# Side-chain replacements in a nanobody against a RelE/StbE toxin

A lysine stood out at one end of a run of acidic helical residues on the target, a RelE/StbE family mRNA interferase toxin from a type II toxin-antitoxin system of Methanomicrobiales. A 120-residue nanobody was modelled against this surface. Every structure and binding outcome described here was predicted by computer, and none was measured.

Target sequence: MTKIEIKRDVERYLEKNLSIAEDIIDKIKKCLGEYLFVNINSCNKHELKGNCKGFWRLHVPHDHVVIYVIEGAEPNRYAAVLKIMTEKKYHNWLKSC

Starting nanobody: QVQLVESGGALVQPGGSLRLSCAASGRTSSISSIKWYRQAPGKEREWVAEIDLDLDLKLYEDSVKGRFTISRDDARNTVYLQMNSLKPEDTAVYYCAASVYSRGRRTTYWGQGTQVTVSS

Predicted starting complex, target first:
């Protein structure tokens, strides 16, 4: 499984939302650990465009989205998870892209 | 298969400290996370703290945050829960649970529990 970095803001969000955290963690491990560089249907991942180029988003359970970047150098590239938000908040956040 | 044994539960006065241990044996290299739960008499079992070994992530329930610290000793296959500033409402049987992830499926193994009593 590829390394995954969880930033402090995401850690705090998970602590405040314990009822959904396990499902979200499971999805992060699958899609950003096991399948980081492989596009599978259950891991709805996309690189963002415009001013947000370089950021990626992954849809996770409970109508949430995580924002991540690819860090490190070959052969040790990995995902750093920077933000997590509801899908509604994500669509508003996208307006700043 | 994974087996878990908790230890360290005791009777302590309010404001005291205890360290609980969760010793794992069996296929311990497959463990993805260790969690602590507690169950007070007449109440449902509640989640207390978690260490996710794949993400290097430590999570705490609000009422214990700042007082409890989860840590691990990989050489001993043991996870600890350091409990400081104990309160009567912390009285419970404490259980550890190990999660093993394989192909997107989670299997959970439970310990037998250790009694913590905080009383004057």

Residues are numbered sequentially along each chain, without an antibody numbering scheme. The lysine, target K29, formed salt bridges with D52 and D54 in the binder's CDR2, while binder L55 lay against target I4, I6 and I25. Elsewhere the charges were reversed: binder K35 paired with target E22, binder K65 with E15, and binder R106 with E22 and D26.

Each design was made from, and compared with, the best one so far, called the parent. All replacements were in the binder.

## L57T

In CDR2, L57 rested against target E11. Replacing it with the smaller, more polar threonine left predicted binding about the same, and the parent was kept. T57 touched target I6 and E11, and binder K58 gained a backbone hydrogen bond to E11, which may have offset the loss of hydrophobic surface.

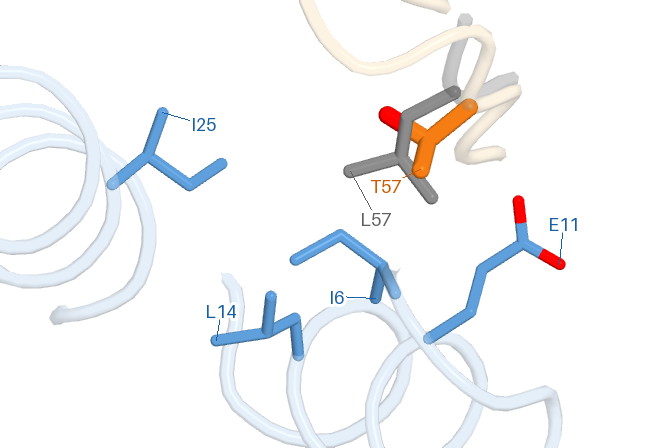
L57T is shown with the old side chain in gray, the new one in orange, and target I6, E11, L14 and I25 in blue. In every panel, a dashed line is a polar contact in that particular model; only those that persist from model to model count as bonds in the text.

## R106Q

Glutamine replaced the CDR3 arginine that formed salt bridges with target E22 and D26. The design was neither a better nor a poorer predicted binder, so arginine stayed. Q106 hydrogen-bonded to E22, binder Y101 stopped packing against D26, and binder K65 came near the like charge of target R12. The contacts did not explain why losing two salt bridges cost so little.

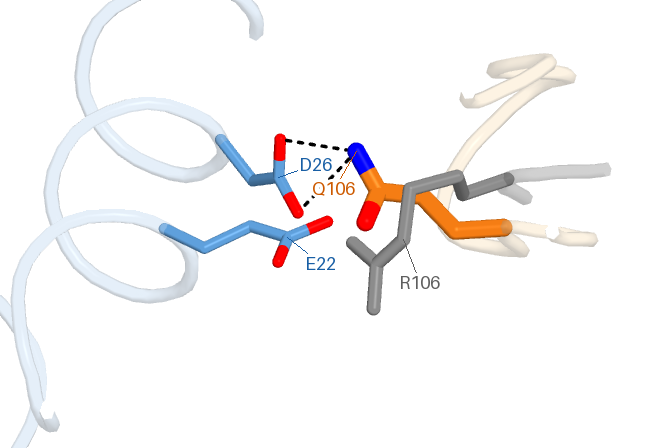
R106Q is shown beside target E22 and D26.

## D52G

D52, a salt-bridge partner of target K29, was reduced to glycine. This was predicted to weaken binding greatly, and the parent was retained. The nanobody could not be placed reliably on the target. Loss of the charge pair was a likely cause, perhaps compounded by a more flexible CDR2.

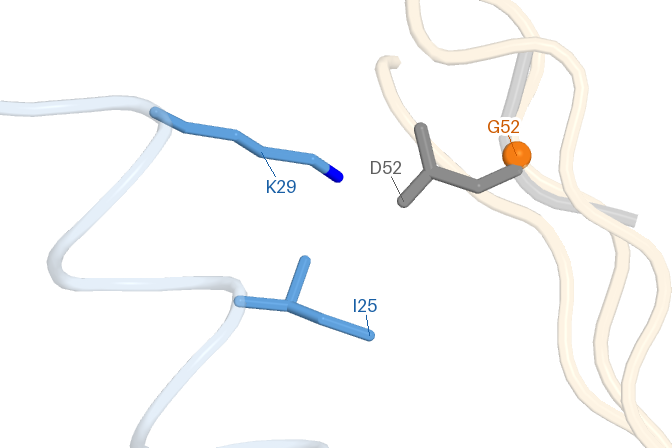
The site of D52G is shown with target I25 and K29.

## K35R

K35 in CDR1 lay against target E22 and formed a salt bridge with it. With arginine there, predicted binding was essentially unchanged, and the replacement was not carried forward. R35 made the same contacts, while binder Y101 gained one with target K29. Either positive side chain apparently suited the glutamate.

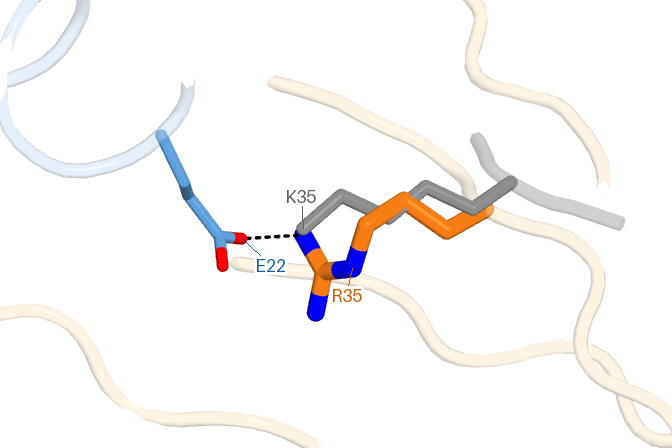
K35R is shown next to target E22.

## L55Y

Tyrosine took the place of L55, the CDR2 leucine nestled among target I4, I6, I25 and K29. The result was a poorer predicted binder and was set aside. No dependable model of the complex emerged, but a large ring with a polar hydroxyl may have fitted this mostly aliphatic patch less well than leucine.

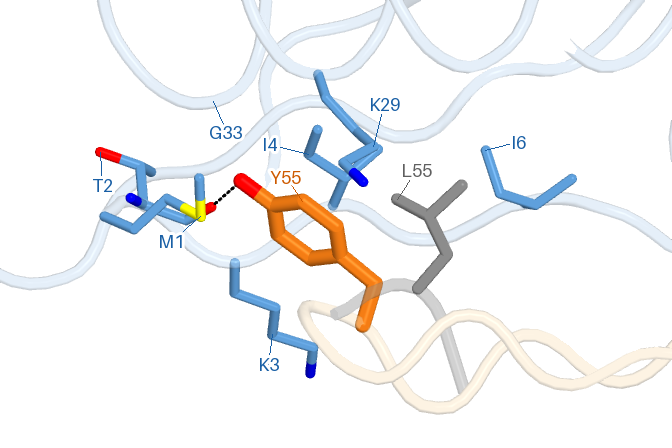
L55Y is shown among target residues including M1, I4, I6 and K29.

## Y101F

Y101 in CDR3 packed against target D26 and hydrogen-bonded to it. Changing it to phenylalanine, which lacks the hydroxyl, was predicted to strengthen binding, and this design became the parent. F101 lay against target D26, K29 and K30. Lysines offer a stretch of hydrocarbon beneath their charged tips, and broader packing there probably outweighed the lost hydrogen bond.

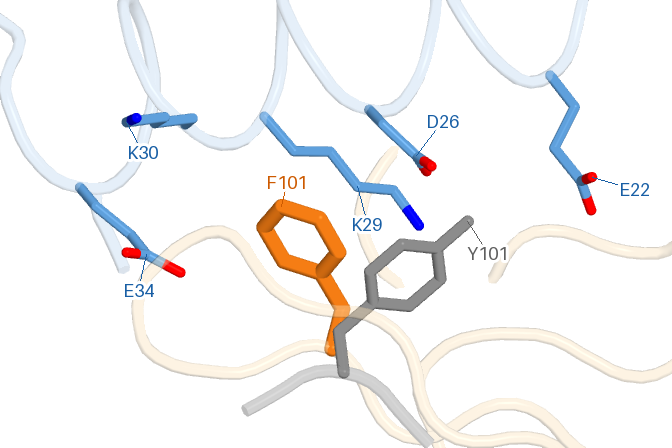
Y101F is shown with target E22, D26, K29, K30 and E34.

## L55F and L59H

Two CDR2 leucines changed together. L55, which touched target I4, I6, I25 and K29, became phenylalanine, and L59, which touched target E15, became histidine. Predicted binding fell sharply, and neither replacement was kept. There was no trustworthy binding arrangement to inspect. Either ring might have fitted badly, and this design alone could not separate their effects.

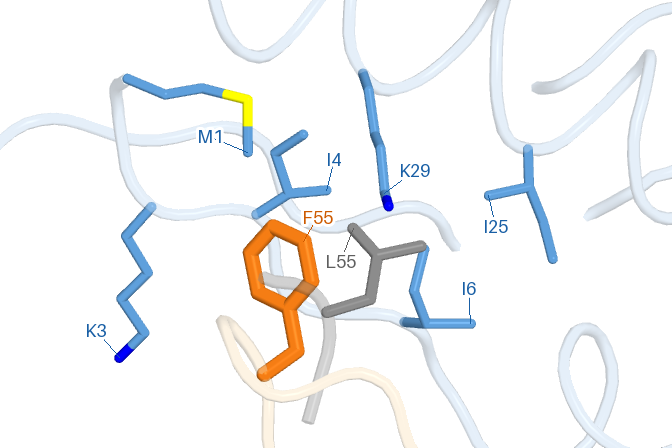
L55F, with the variant laid onto the earlier design's pose, is shown near target M1, K3, I4, I6, I25 and K29.

## L59H

Histidine was next introduced alone at L59, the leucine beside target E15. This too was a far poorer predicted binder, and the parent stood. Again the complex could not be modelled with confidence. A rigid, polar ring may have been a poor substitute for leucine against the helix. Because L59H was enough to cause a large loss, the preceding design said little about L55F.

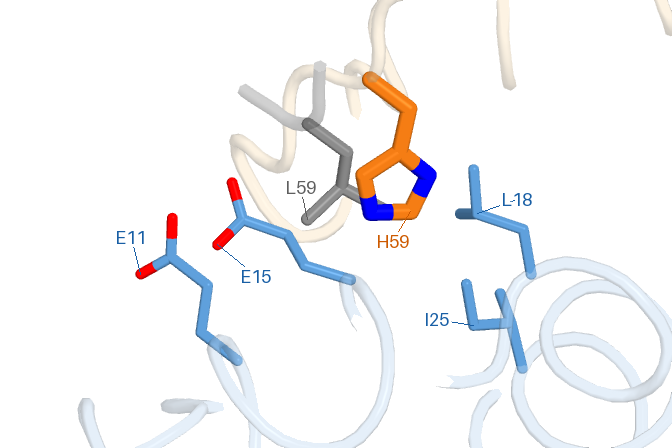
L59H is shown with target E11, E15, L18 and I25.

## L57T with F101 in place

Threonine again replaced L57 at its contact with target E11, now in the parent carrying F101. This time it was predicted to weaken binding, and leucine remained. As before, T57 touched target I6 and E11, and binder K58 gained a backbone hydrogen bond to E11. These contacts did not account for the different outcome, a reminder that a neutral result need not transfer between parents.

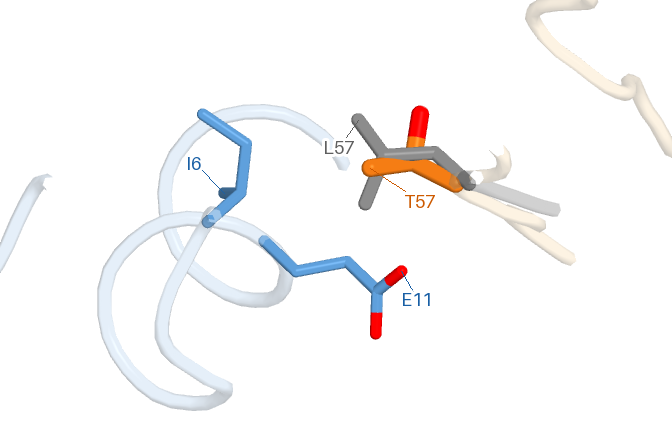
L57T is shown beside target I6 and E11.

## D52G and L55I

Glycine replaced D52, the partner of target K29, while isoleucine replaced L55 against target I4, I6, I25 and K29. The pair gave a poorer predicted binder and was dropped. G52 made no lasting contact with the target, and I55 kept all of leucine's neighbors except I25. Binder S99 gained a hydrogen bond to target E22, and binder R106 a salt bridge with target D23. The missing aspartate was a plausible cause, given the earlier D52G result, but the effect of L55I was not isolated.

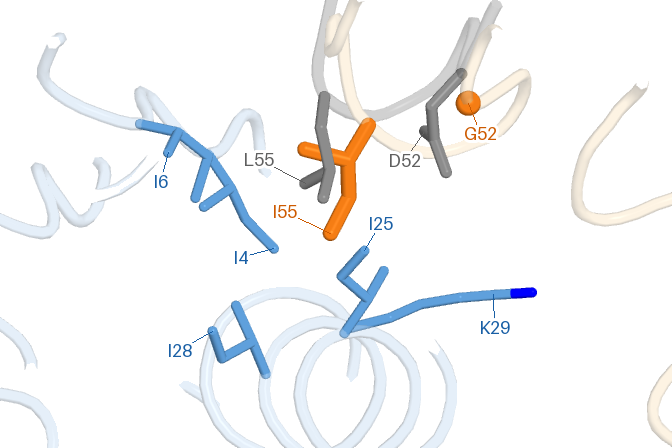
L55I and D52G are shown with target I4, I6, I25, I28 and K29.

## T108Y

T108 in CDR3 had no consistent contact with the target. Tyrosine at this position was predicted to strengthen binding greatly, and the design became the new parent. Y108 hydrogen-bonded to target E22, as did binder S99. In CDR2, D52 now packed against target K29, and L57 took over the contact with target I25 from L55. The longer side chain probably reached a carboxylate that threonine could not, and the adjustments elsewhere may have added to the gain.

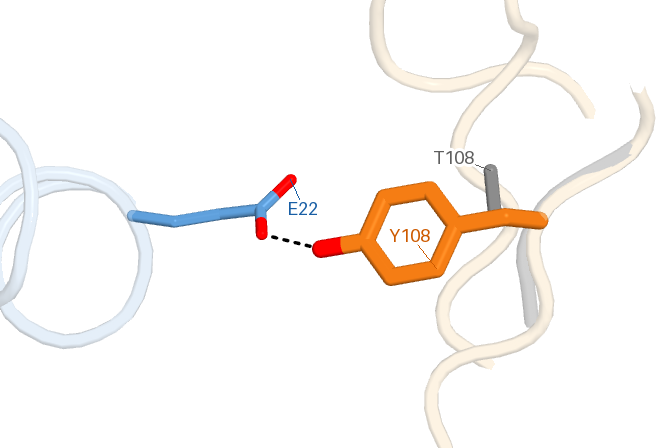
T108Y is shown near target E22, with the old binder laid onto the new pose.

## L55V and L59I

In this parent, L55 touched target I4, I6 and K29, and L59 touched target E11 and E15. They became valine and isoleucine, respectively. Predicted binding was much weaker, so both leucines stayed. V55 no longer reached I6, and I59 no longer reached E11. Both new side chains branch closer to the backbone than leucine does, which may have spoiled the fit, although the loss could not be assigned to either one.

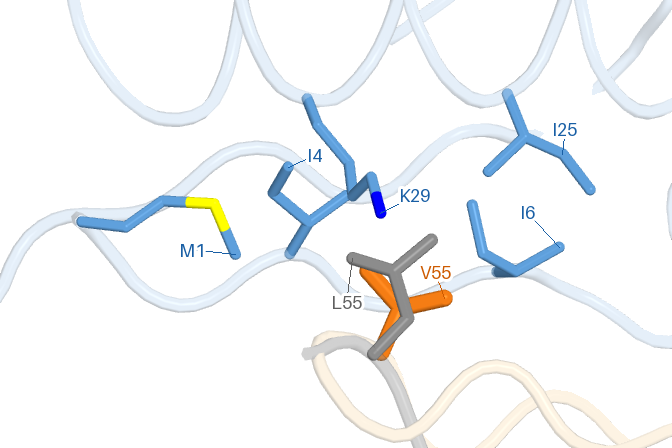
L55V is shown among target M1, I4, I6, I25 and K29.

## D52L

Leucine, similar to aspartate in shape but uncharged, replaced D52, which both packed against target K29 and paired with its charge. A far poorer predicted binder resulted, and it was not kept. L52 touched target I25 instead of K29. Binder L55 also regained I25, while binder E50 came close to the like-charged target E22. Added hydrophobic contact apparently could not make up for the salt bridge.

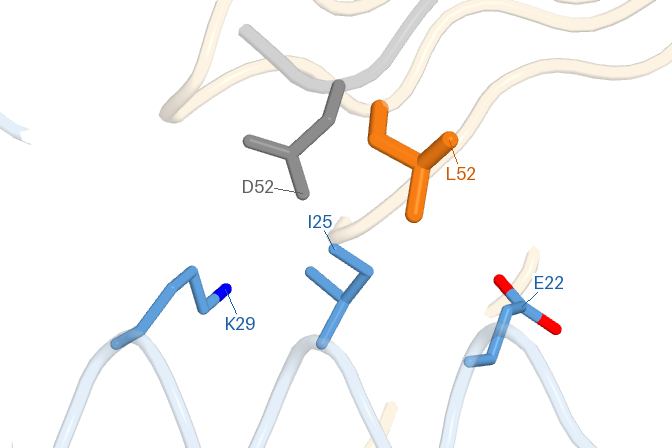
D52L is shown with target E22, I25 and K29.

## D56G and F101K

D56 in CDR2, which had no stable target contact, became glycine, and F101, by now resting only against target D26, became lysine. Together the replacements were predicted to strengthen binding, and both passed into the parent. K101 formed a salt bridge with D26, while G56 still had no regular partner. Binder L55 lost its contact with target I6, and binder K65 approached the positive target R12. The new charge pair was an attractive explanation, but glycine might also have helped by relaxing the loop or removing a negative charge, and neither replacement was tested alone.

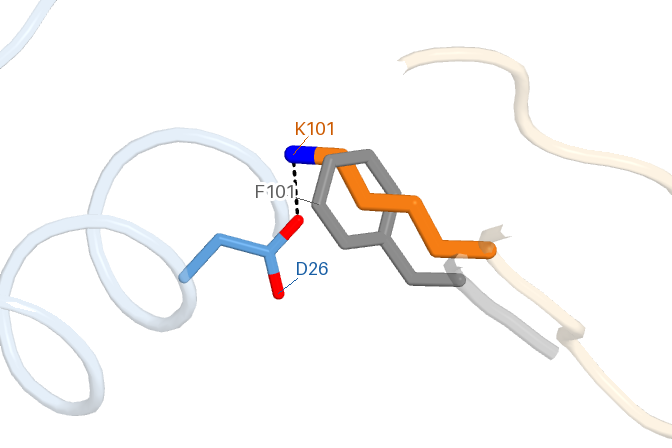
F101K is shown beside target D26.

## L57T with G56, K101 and Y108 in place

L57 now lay against target I6, E11 and I25. Exchanging it for threonine weakened predicted binding, and the parent was retained. T57 touched only E11. Binder L55 recovered target I6, binder L59 reached target L14, and binder K65 moved clear of target R12, but binder Y108 no longer packed against target E22. Threonine was probably too small to cover the hydrophobic surface that leucine had come to occupy.

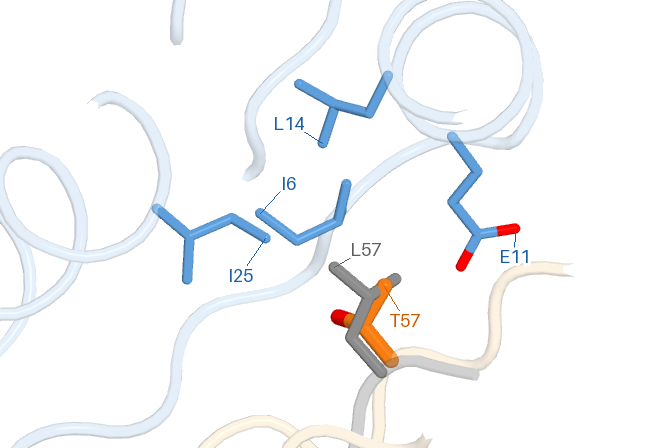
L57T is shown with target I6, E11, L14 and I25.

## D52S

Serine replaced D52, which still lay against target K29 in a salt bridge. The design was a poorer predicted binder, so aspartate stayed. S52 only grazed target I25, and binder S33 gained a hydrogen bond to target E22. As with glycine and leucine, the likely deficit was the missing negative charge opposite K29.

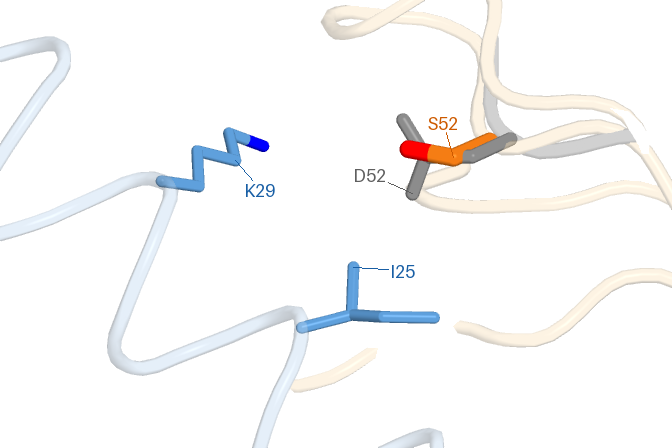
D52S is shown near target I25 and K29.

## The design carrying D56G, Y101K and T108Y

The best design overall differed from the start by D56G, Y101K (by way of phenylalanine) and T108Y. It was a far better predicted binder than the starting nanobody, and its interface was modelled with confidence.

Final nanobody: QVQLVESGGALVQPGGSLRLSCAASGRTSSISSIKWYRQAPGKEREWVAEIDLDLGLKLYEDSVKGRFTISRDDARNTVYLQMNSLKPEDTAVYYCAASVKSRGRRTYYWGQGTQVTVSS

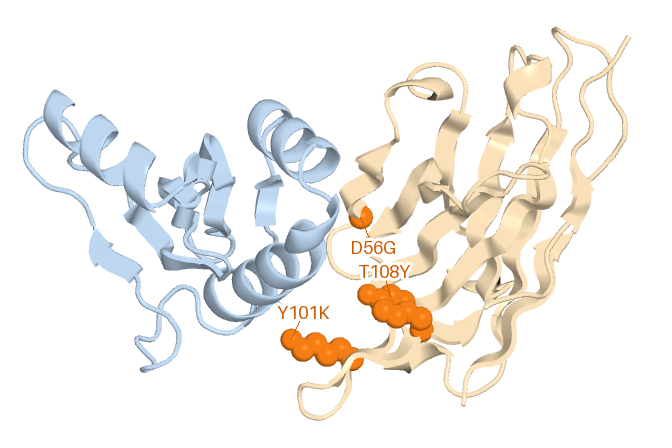
The whole final complex is shown with the target in pale blue, the binder in pale orange, and the side chains that differ from the start as orange spheres.

## What the predictions favored

Opposite target K29, the predictions favored a negative charge at binder position 52, accompanied by D54. The acidic target residues E22 and D26 were best met by hydrogen-bond donors and positive side chains. Tyrosine at binder position 108 gave the one large gain, joining binder K35, S99 and R106 around E22. At position 101, phenylalanine was preferred to tyrosine, and lysine did better still when combined with G56. Positions 35 and 106 were more forgiving, tolerating arginine and glutamine, respectively.

Across target I4, I6 and I25 and the neighboring E11 and E15, the predictions favored leucine at binder positions 55, 57 and 59. The changes to avoid were an uncharged residue at 52, tyrosine at 55, histidine at 59, β-branched residues at 55 and 59 together, and, in the improved parents, threonine at 57.